# Designing a minibinder for a DUF86 domain-containing protein

The target is a DUF86 domain-containing protein from a Hydrogenedentes bacterium.

Target sequence: MPHPDPGACLLDIRQAATAIASFIEGMDESAFRNDKKTQAAVQYQIMIIGEAAKCLPLTFCEENAHIPWNAIARMRDRLIHGYATVDLGIVWTTAAEGIPALLRFIDACRKSE

Starting binder: RRHRRRSFSAREKDEAFAQFLRSARAEPALGRMYLQGLIAEISDDDEGEDEDGRLAREIMRALDEGNEARAKEAFDRLLA

In silico complex, binder last:
């Protein structure tokens, strides 16, 4: 079987991560907790990122094991199954801290090519 | 005490901690993401989340203070 190309999955992740950064620009956690529209938009993009992470080739994930790929994929599962119990603090921390770290990784991959 | 979907052998705990360290040392935010994913994998109920959250913060605090041994101790308790 041919190995899947990680580029398409990484592009999807990059686009969703960039959207999250745009959505929360200028916000703090308090503003985020009071903005249900932004909450929904961010959560949707996180689900896209988790799905795209599941599509990455195993070898790519093993070569980049400092990224917690399984944890990223599980964010999608948790949001789908626990929608009514979603912890907005976790969503905020993911969007404000985790997603930028992931985006820095993706940008570093592009420069190394 | 906490209901767990999975138990971890000593070898599995060591391997999971090594993976956690790989993420956390690259960026603390990646380490926190790892711990959140691990808690989601092993926890069956919401009442365990407060204790799991406290352990996750202790793990990250220990690493921030340069105390890997304390981080490992708390990490093992998280997976107990």

All structures and binding changes here are a computational model's predictions, not experimental observations.

## Round 1: E27L+R32H+E49D

Does E27L+R32H+E49D make the predicted binder–target association less stable? Yes, far less stable. In the starting binder, loop residue E27 forms a salt bridge with target R104, R32 in helix 2 forms one with target E97, and E49 in helix 3 grazes target R78. The variant cannot be placed reliably, but leucine is uncharged and histidine mostly so, which plausibly costs both bridges. The starting binder remains the working design.

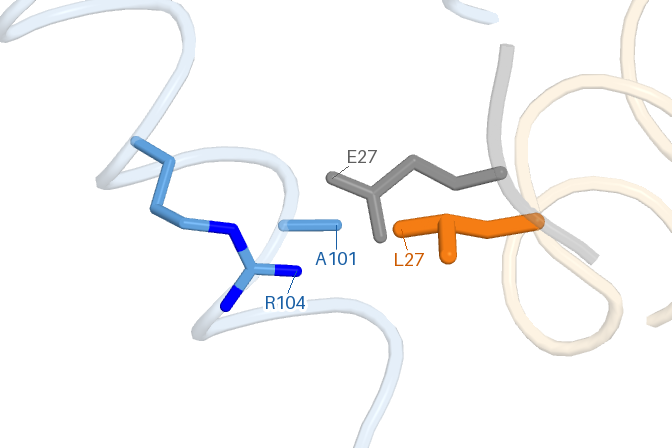
E27L near target A101 and R104, with the old side chain gray, the new one orange and target residues blue. These views use one predicted model apiece and draw its polar contacts as dashes; the discussion ignores those that don't recur across predictions.

## Round 2: E27Y+E41Q

What verdict would you give E27Y+E41Q for binding the target? Unfavourable; predicted binding drops sharply, and the pair is discarded. Binder Y27 still rests against target A101 but loses the bridge to R104. In helix 2, Q41 keeps its contact with target R74 and adds a hydrogen bond, which apparently cannot compensate.

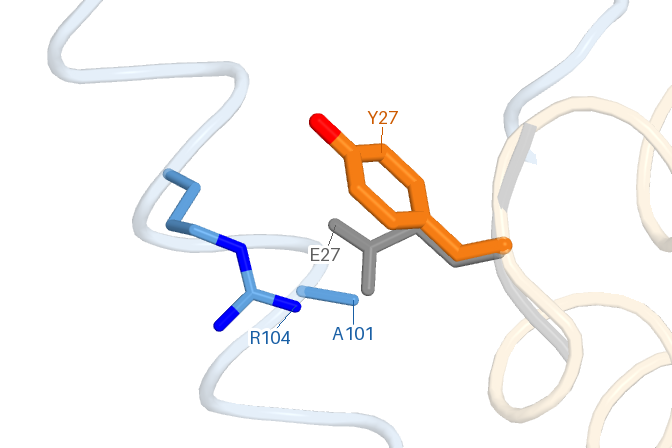
E27Y beside target A101 and R104.

## Round 3: E27R+R32T

Should I expect E27R+R32T to leave binding intact, or change it? Change it, for the worse, the model predicts. Binder R27 puts a positive charge beside target R104, while the short T32 loses target E97 and only brushes T93. Binder M33 also leaves target M75. Trading attraction for repulsion probably contributes, and neither substitution is kept.

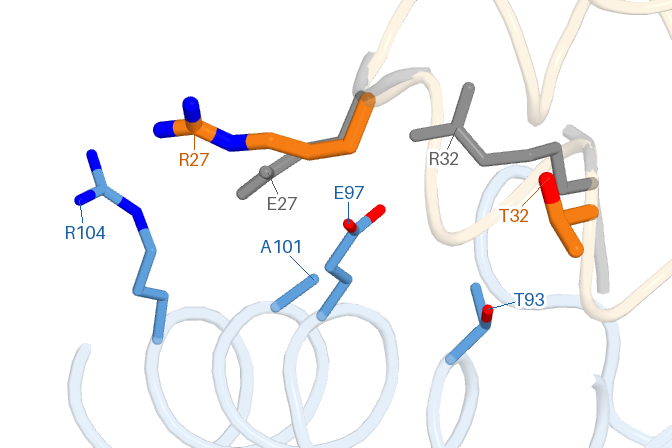
E27R+R32T with target T93, E97, A101 and R104.

## Round 4: A26H+A29H+M33I

Would ordering A26H+A29H+M33I give me a better binder than I have now? No, a far worse one is predicted, so the working design stands. Binder A26 in helix 1 lies against target H66. In helix 2, A29 meets target E97, and M33 nestles among target I72, M75 and G98. Branched isoleucine may fit there less well than flexible methionine, but without a dependable complex the cause stays open.

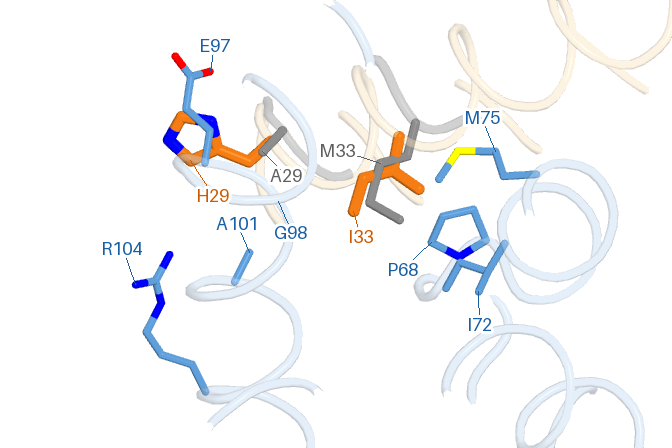
M33I and A29H amid target P68, I72, M75, E97, G98, A101 and R104.

## Round 5: A26F+A29Y+E41Q

Does A26F+A29Y+E41Q destabilize the modelled association? Yes, greatly, and the set is dropped. Aromatic rings replace the binder's alanines facing target H66 and E97, and the negative charge beside target R74 disappears. No trustworthy arrangement emerges to show which change matters.

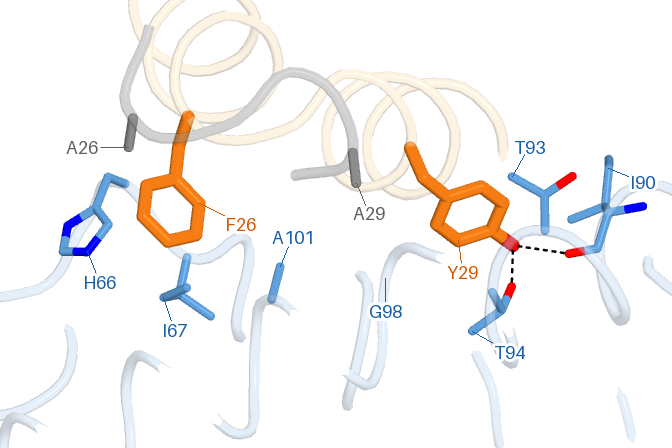
A29Y and A26F with target H66, I67, I90, T93, T94, G98 and A101.

## Round 6: L30M+E41Q

What is the verdict on L30M+E41Q? Unfavourable; computed binding goes down, and the pair is rejected. Binder L30, in helix 2, sits against target I67, P68 and A101. Methionine keeps these neighbours and reaches target L102, but binder M33 loses target M75. Binder Q41 touches target R74, this time without a hydrogen bond. Longer reach alone does not seem to ensure a better fit.

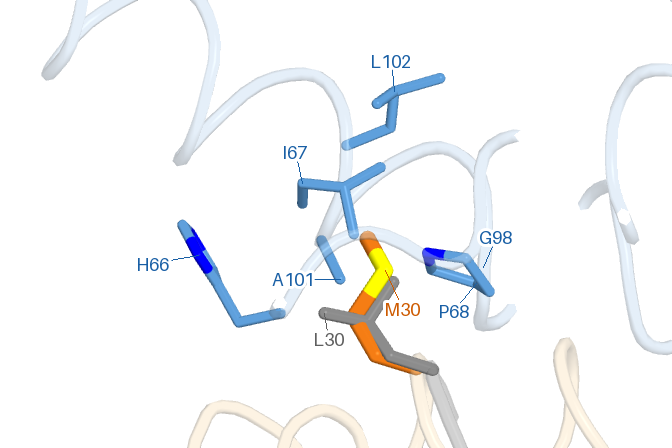
L30M among target H66, I67, P68, G98, A101 and L102.

## Round 7: S23L+A29P

Should I expect S23L+A29P to preserve binding or change it? Change it, much for the worse in the prediction, so neither is kept. Binder S23, in helix 1, hydrogen-bonds to the backbone of target H66, which a leucine side chain cannot do. Proline might also disturb helix 2 opposite target E97. The placement is too uncertain to check either idea.

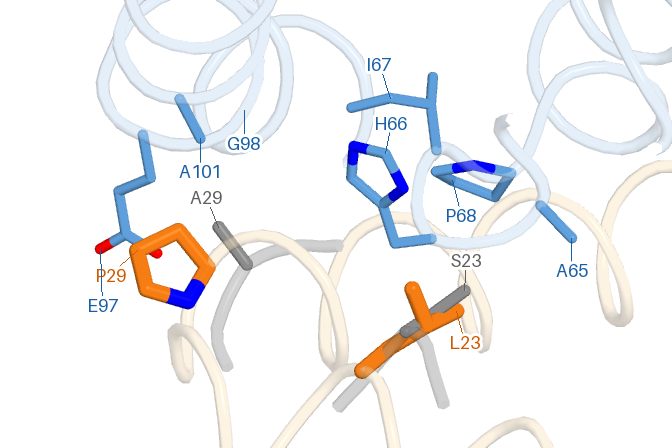
S23L+A29P near target A65, H66, I67, P68, E97, G98 and A101.

## Round 8: A26H+Y34M

Would ordering A26H+Y34M get me a better binder? No, the model expects a much worse one, and the pair is set aside. Binder H26 still meets target H66, and M34 in helix 2 meets target P68, as tyrosine did. Binder E49 now approaches the like-charged target D87. That repulsion, or losing an aromatic ring against proline, may contribute, though the contacts hardly explain so large a fall.

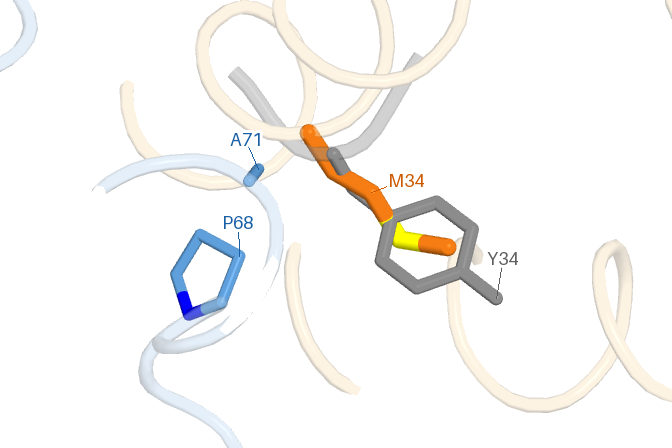
Y34M beside target P68 and A71.

## Round 9: A26Y+A29H

Does A26Y+A29H make the predicted association less stable? No, stability is about the same. Binder Y26 extends from target H66 to I67, and H29 adds a hydrogen bond to target E97. Meanwhile binder R22 loses target A65 and H66, and binder L30 loses target I67. Gains and losses appear to cancel, so these alanine sites can accept some larger residues. The working design is unchanged.

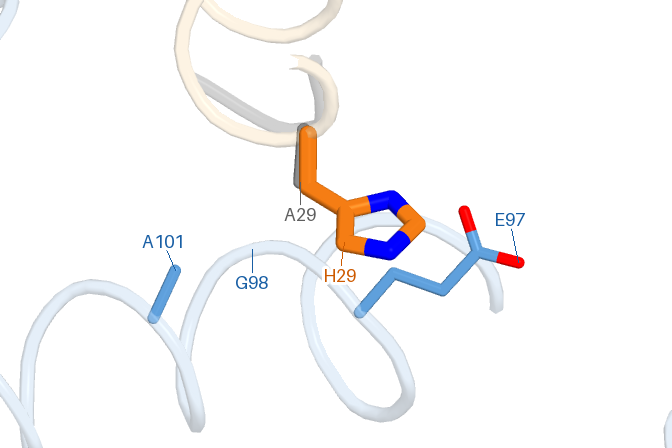
A29H with target E97, G98 and A101.

## Round 10: S23V+A29W+A40W

How would you judge S23V+A29W+A40W for binding? Very unfavourable; predicted binding plunges, and all are discarded. Valine lacks the hydroxyl that binder S23 offers the target H66 backbone. Tryptophans add bulk facing target E97 and at position 40 in helix 2, where alanine only skims target R78. With no reliable complex, their effects cannot be separated.

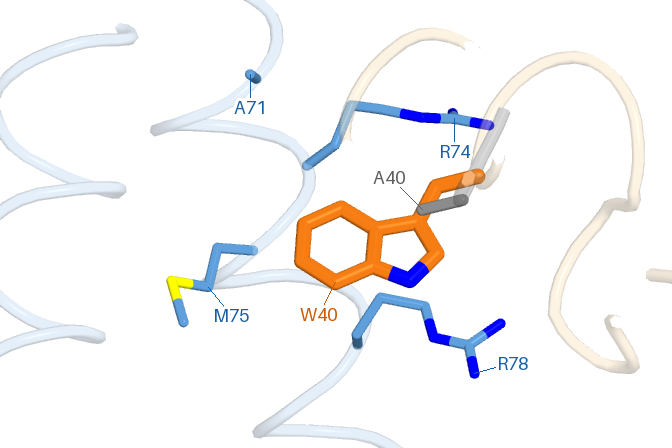
A40W near target A71, R74, M75 and R78.

## Round 11: L30M+R32K

Should I expect binding to survive L30M+R32K unchanged? No, it is predicted to worsen, and the pair is dropped. Binder M30 again reaches target L102, and K32 preserves the bridge to target E97. Binder M33 gains target P68, while binder Q36 gains target T93 and a hydrogen bond to T94. These contacts do not explain the decline. L30M is shared with round 6, making it a suspect, but is never tested alone.

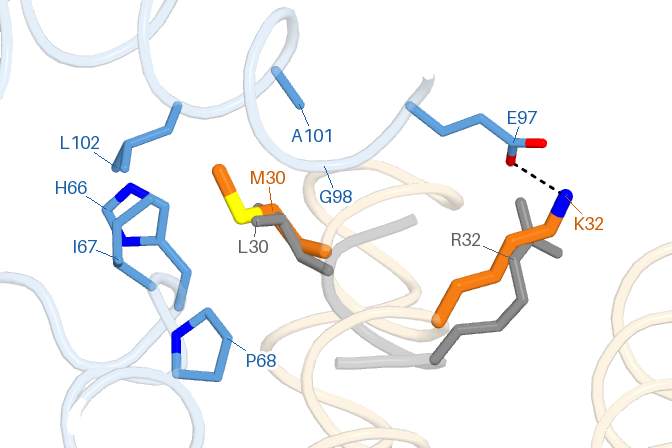
L30M+R32K with target H66, I67, P68, E97, G98, A101 and L102.

## Round 12: S23W+E27Y

Would S23W+E27Y be a better binder to order? No, a far worse one by prediction, so it is not adopted. The model finds no convincing placement. Losing both the serine hydrogen bond to target H66 and the glutamate bridge to target R104 is a plausible cause.

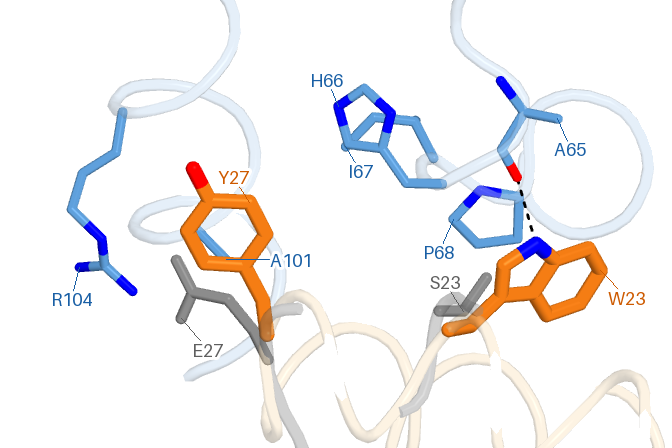
S23W+E27Y near target A65, H66, I67, P68, A101 and R104.

## Round 13: S23G+L30Q

Does S23G+L30Q make the computed association less stable? Yes, much less, and the pair is rejected. Glycine removes the side chain that bonds to target H66, and glutamine brings a polar amide to the nonpolar patch of target I67, P68 and A101. Either could hurt, but the bound geometry is unresolved.

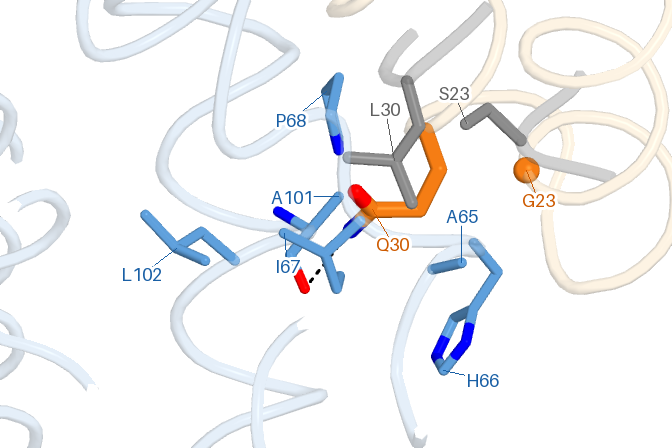
L30Q and S23G with target A65, H66, I67, P68, A101 and L102.

## Round 14: R22H+L30S+A40I

What verdict does R22H+L30S+A40I earn? Unfavourable; predicted binding goes down, and none is retained. Binder H22, in helix 1, keeps arginine's contacts with target A65 and H66, and I40 gains a hold on target M75, R78 and I90. However, the small S30 only skirts the patch leucine covered, and binder E49 nears the negative target D87. These costs may outweigh any benefit at position 40.

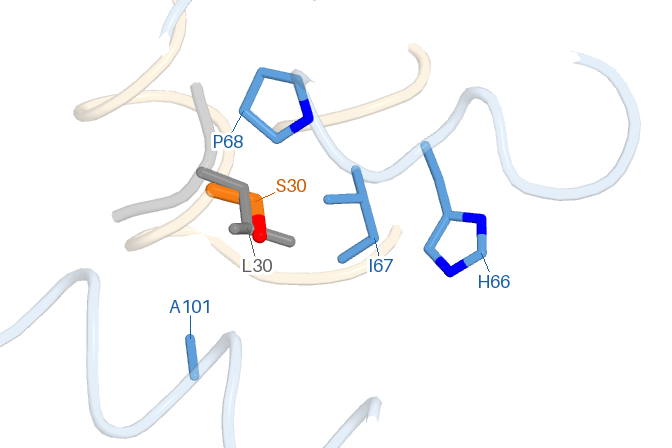
L30S facing target H66, I67, P68 and A101.

## Round 15: R22P+Y34L+A40W

Should I expect R22P+Y34L+A40W to leave binding intact? No, the prediction is a large change for the worse, so the working design stays. Binder W40 spreads across target R74, M75, R78 and I90, binder D46 gains a bridge to R78, and binder L34 still touches target P68. But binder P22 loses target A65 and scarcely reaches H66. Proline may distort helix 1, although the other substitutions could also be responsible.

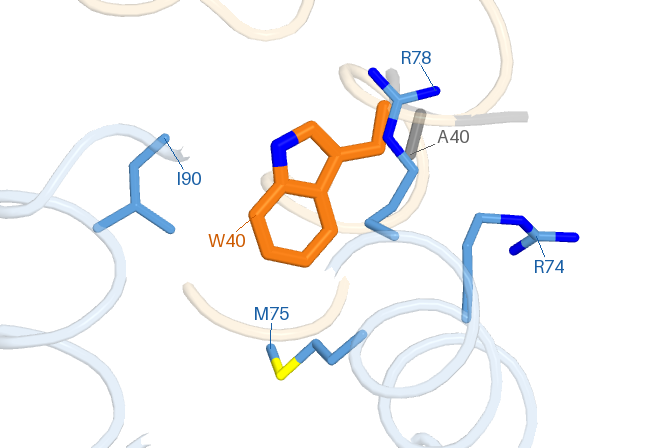
A40W with target R74, M75, R78 and I90.

## Round 16: A40L+E41L+D50R

Would ordering A40L+E41L+D50R give me a better binder? Yes, a better one is predicted. Binder L40 settles against target M75, R78 and I90, and its backbone hydrogen-bonds to R78. Binder L41 keeps contact with target R74. In helix 3, where D50 had no lasting partner, R50 brushes the oppositely charged target D87, and binder E49 now bonds to that residue's backbone. Binder E27 and M33 slip from target A101 and M75, respectively.

Better nonpolar packing and charge matching probably both help, though no substitution is isolated. All three enter the working design.

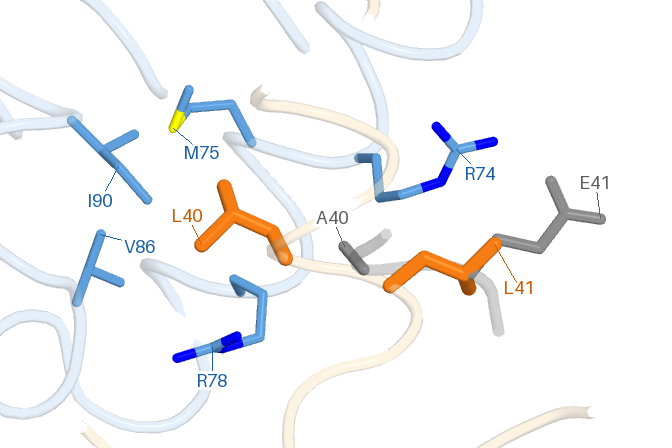
A40L+E41L with target R74, M75, R78, V86 and I90.

## Round 17: L30V+L41A

Does L30V+L41A make the new working design's predicted association less stable? Yes, far less. Binder V30 keeps target I67 and P68 but no longer reaches A101, and A41 offers target R74 only a methyl group. Shortening both side chains probably loosens the fit, so the leucines stay.

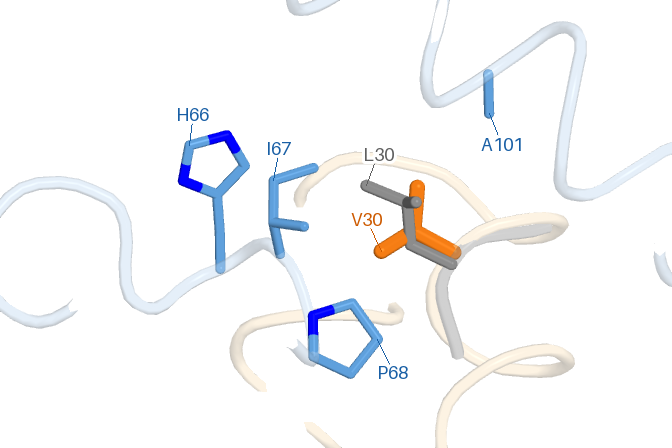
L30V beside target H66, I67, P68 and A101.

## Round 18: D46P+E49Q

What verdict would you give D46P+E49Q? Favourable; predicted binding goes up. In helix 3, binder D46 only grazes target T85, whereas P46 rests on T85 and D87. Binder Q49 gives up glutamate's bridge to target R78 but hydrogen-bonds to the backbones of target T85 and D87 and touches I90. Binder L40 gains target V86, and the backbone of binder D44 bonds to R78.

Removing negative charge near target D87 may let the helix sit closer, and glutamine's amide can donate hydrogen bonds to backbone carbonyls. Both substitutions are kept, with credit shared.

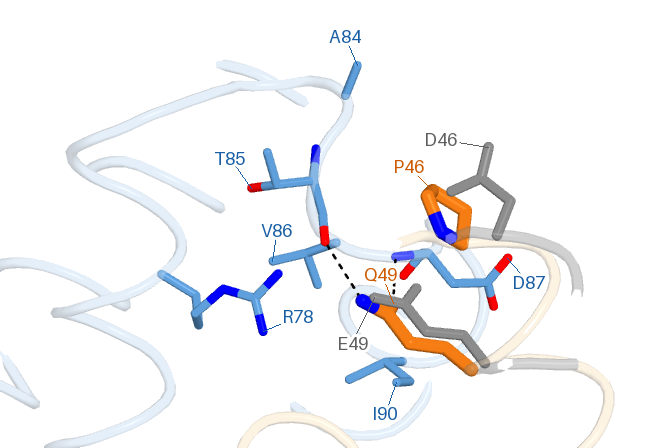
E49Q and D46P with target R78, A84, T85, V86, D87 and I90.

## The resulting design: A40L+E41L+D46P+E49Q+D50R

This is the best design overall, predicted to bind far better than the start, with a confidently modelled interface.

Final binder: RRHRRRSFSAREKDEAFAQFLRSARAEPALGRMYLQGLILLISDDPEGQREDGRLAREIMRALDEGNEARAKEAFDRLLA

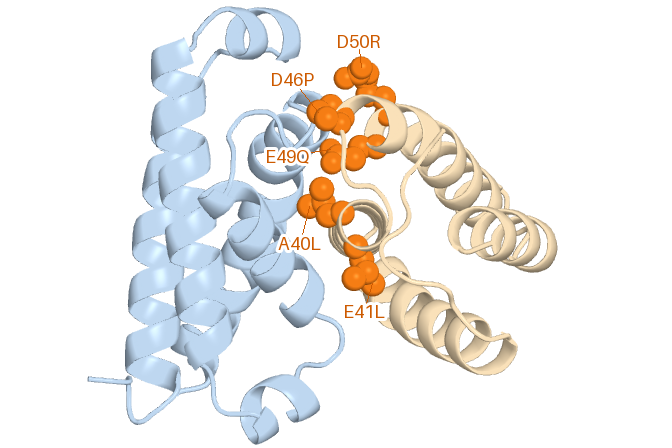
The whole final complex, with the target pale blue, the binder pale orange and side chains that differ from the start as orange spheres.

## What this target wants from a binder

Because substitutions come in groups, preferences at single positions are inferences. The predictions favour keeping binder S23 for its hydrogen bond to the target H66 backbone, and binder E27 and R32 for salt bridges to target R104 and E97. They favour leucine at binder position 30 against target I67, P68 and A101, where every variant with a smaller, longer or more polar residue fares worse. Binder M33 and Y34 extend this nonpolar contact around target P68, while binder Q36 hydrogen-bonds to target T94.

The predicted gains lie further along the binder. Leucines at 40 and 41 cover the target surface around R74, M75 and R78. Neutral P46 and Q49 meet the target's T85–D87 loop, and positive R50 ends up in a salt bridge with D87.

The predictions argue against negative charge near target D87, positive charge near target R104, and shrinking the binder's interface leucines. Proline appears only in poorer designs at binder positions 22 and 29, despite being accommodated at 46. Larger residues at 26 and 29 at best break even, and neither design with tryptophan at 40 is favoured.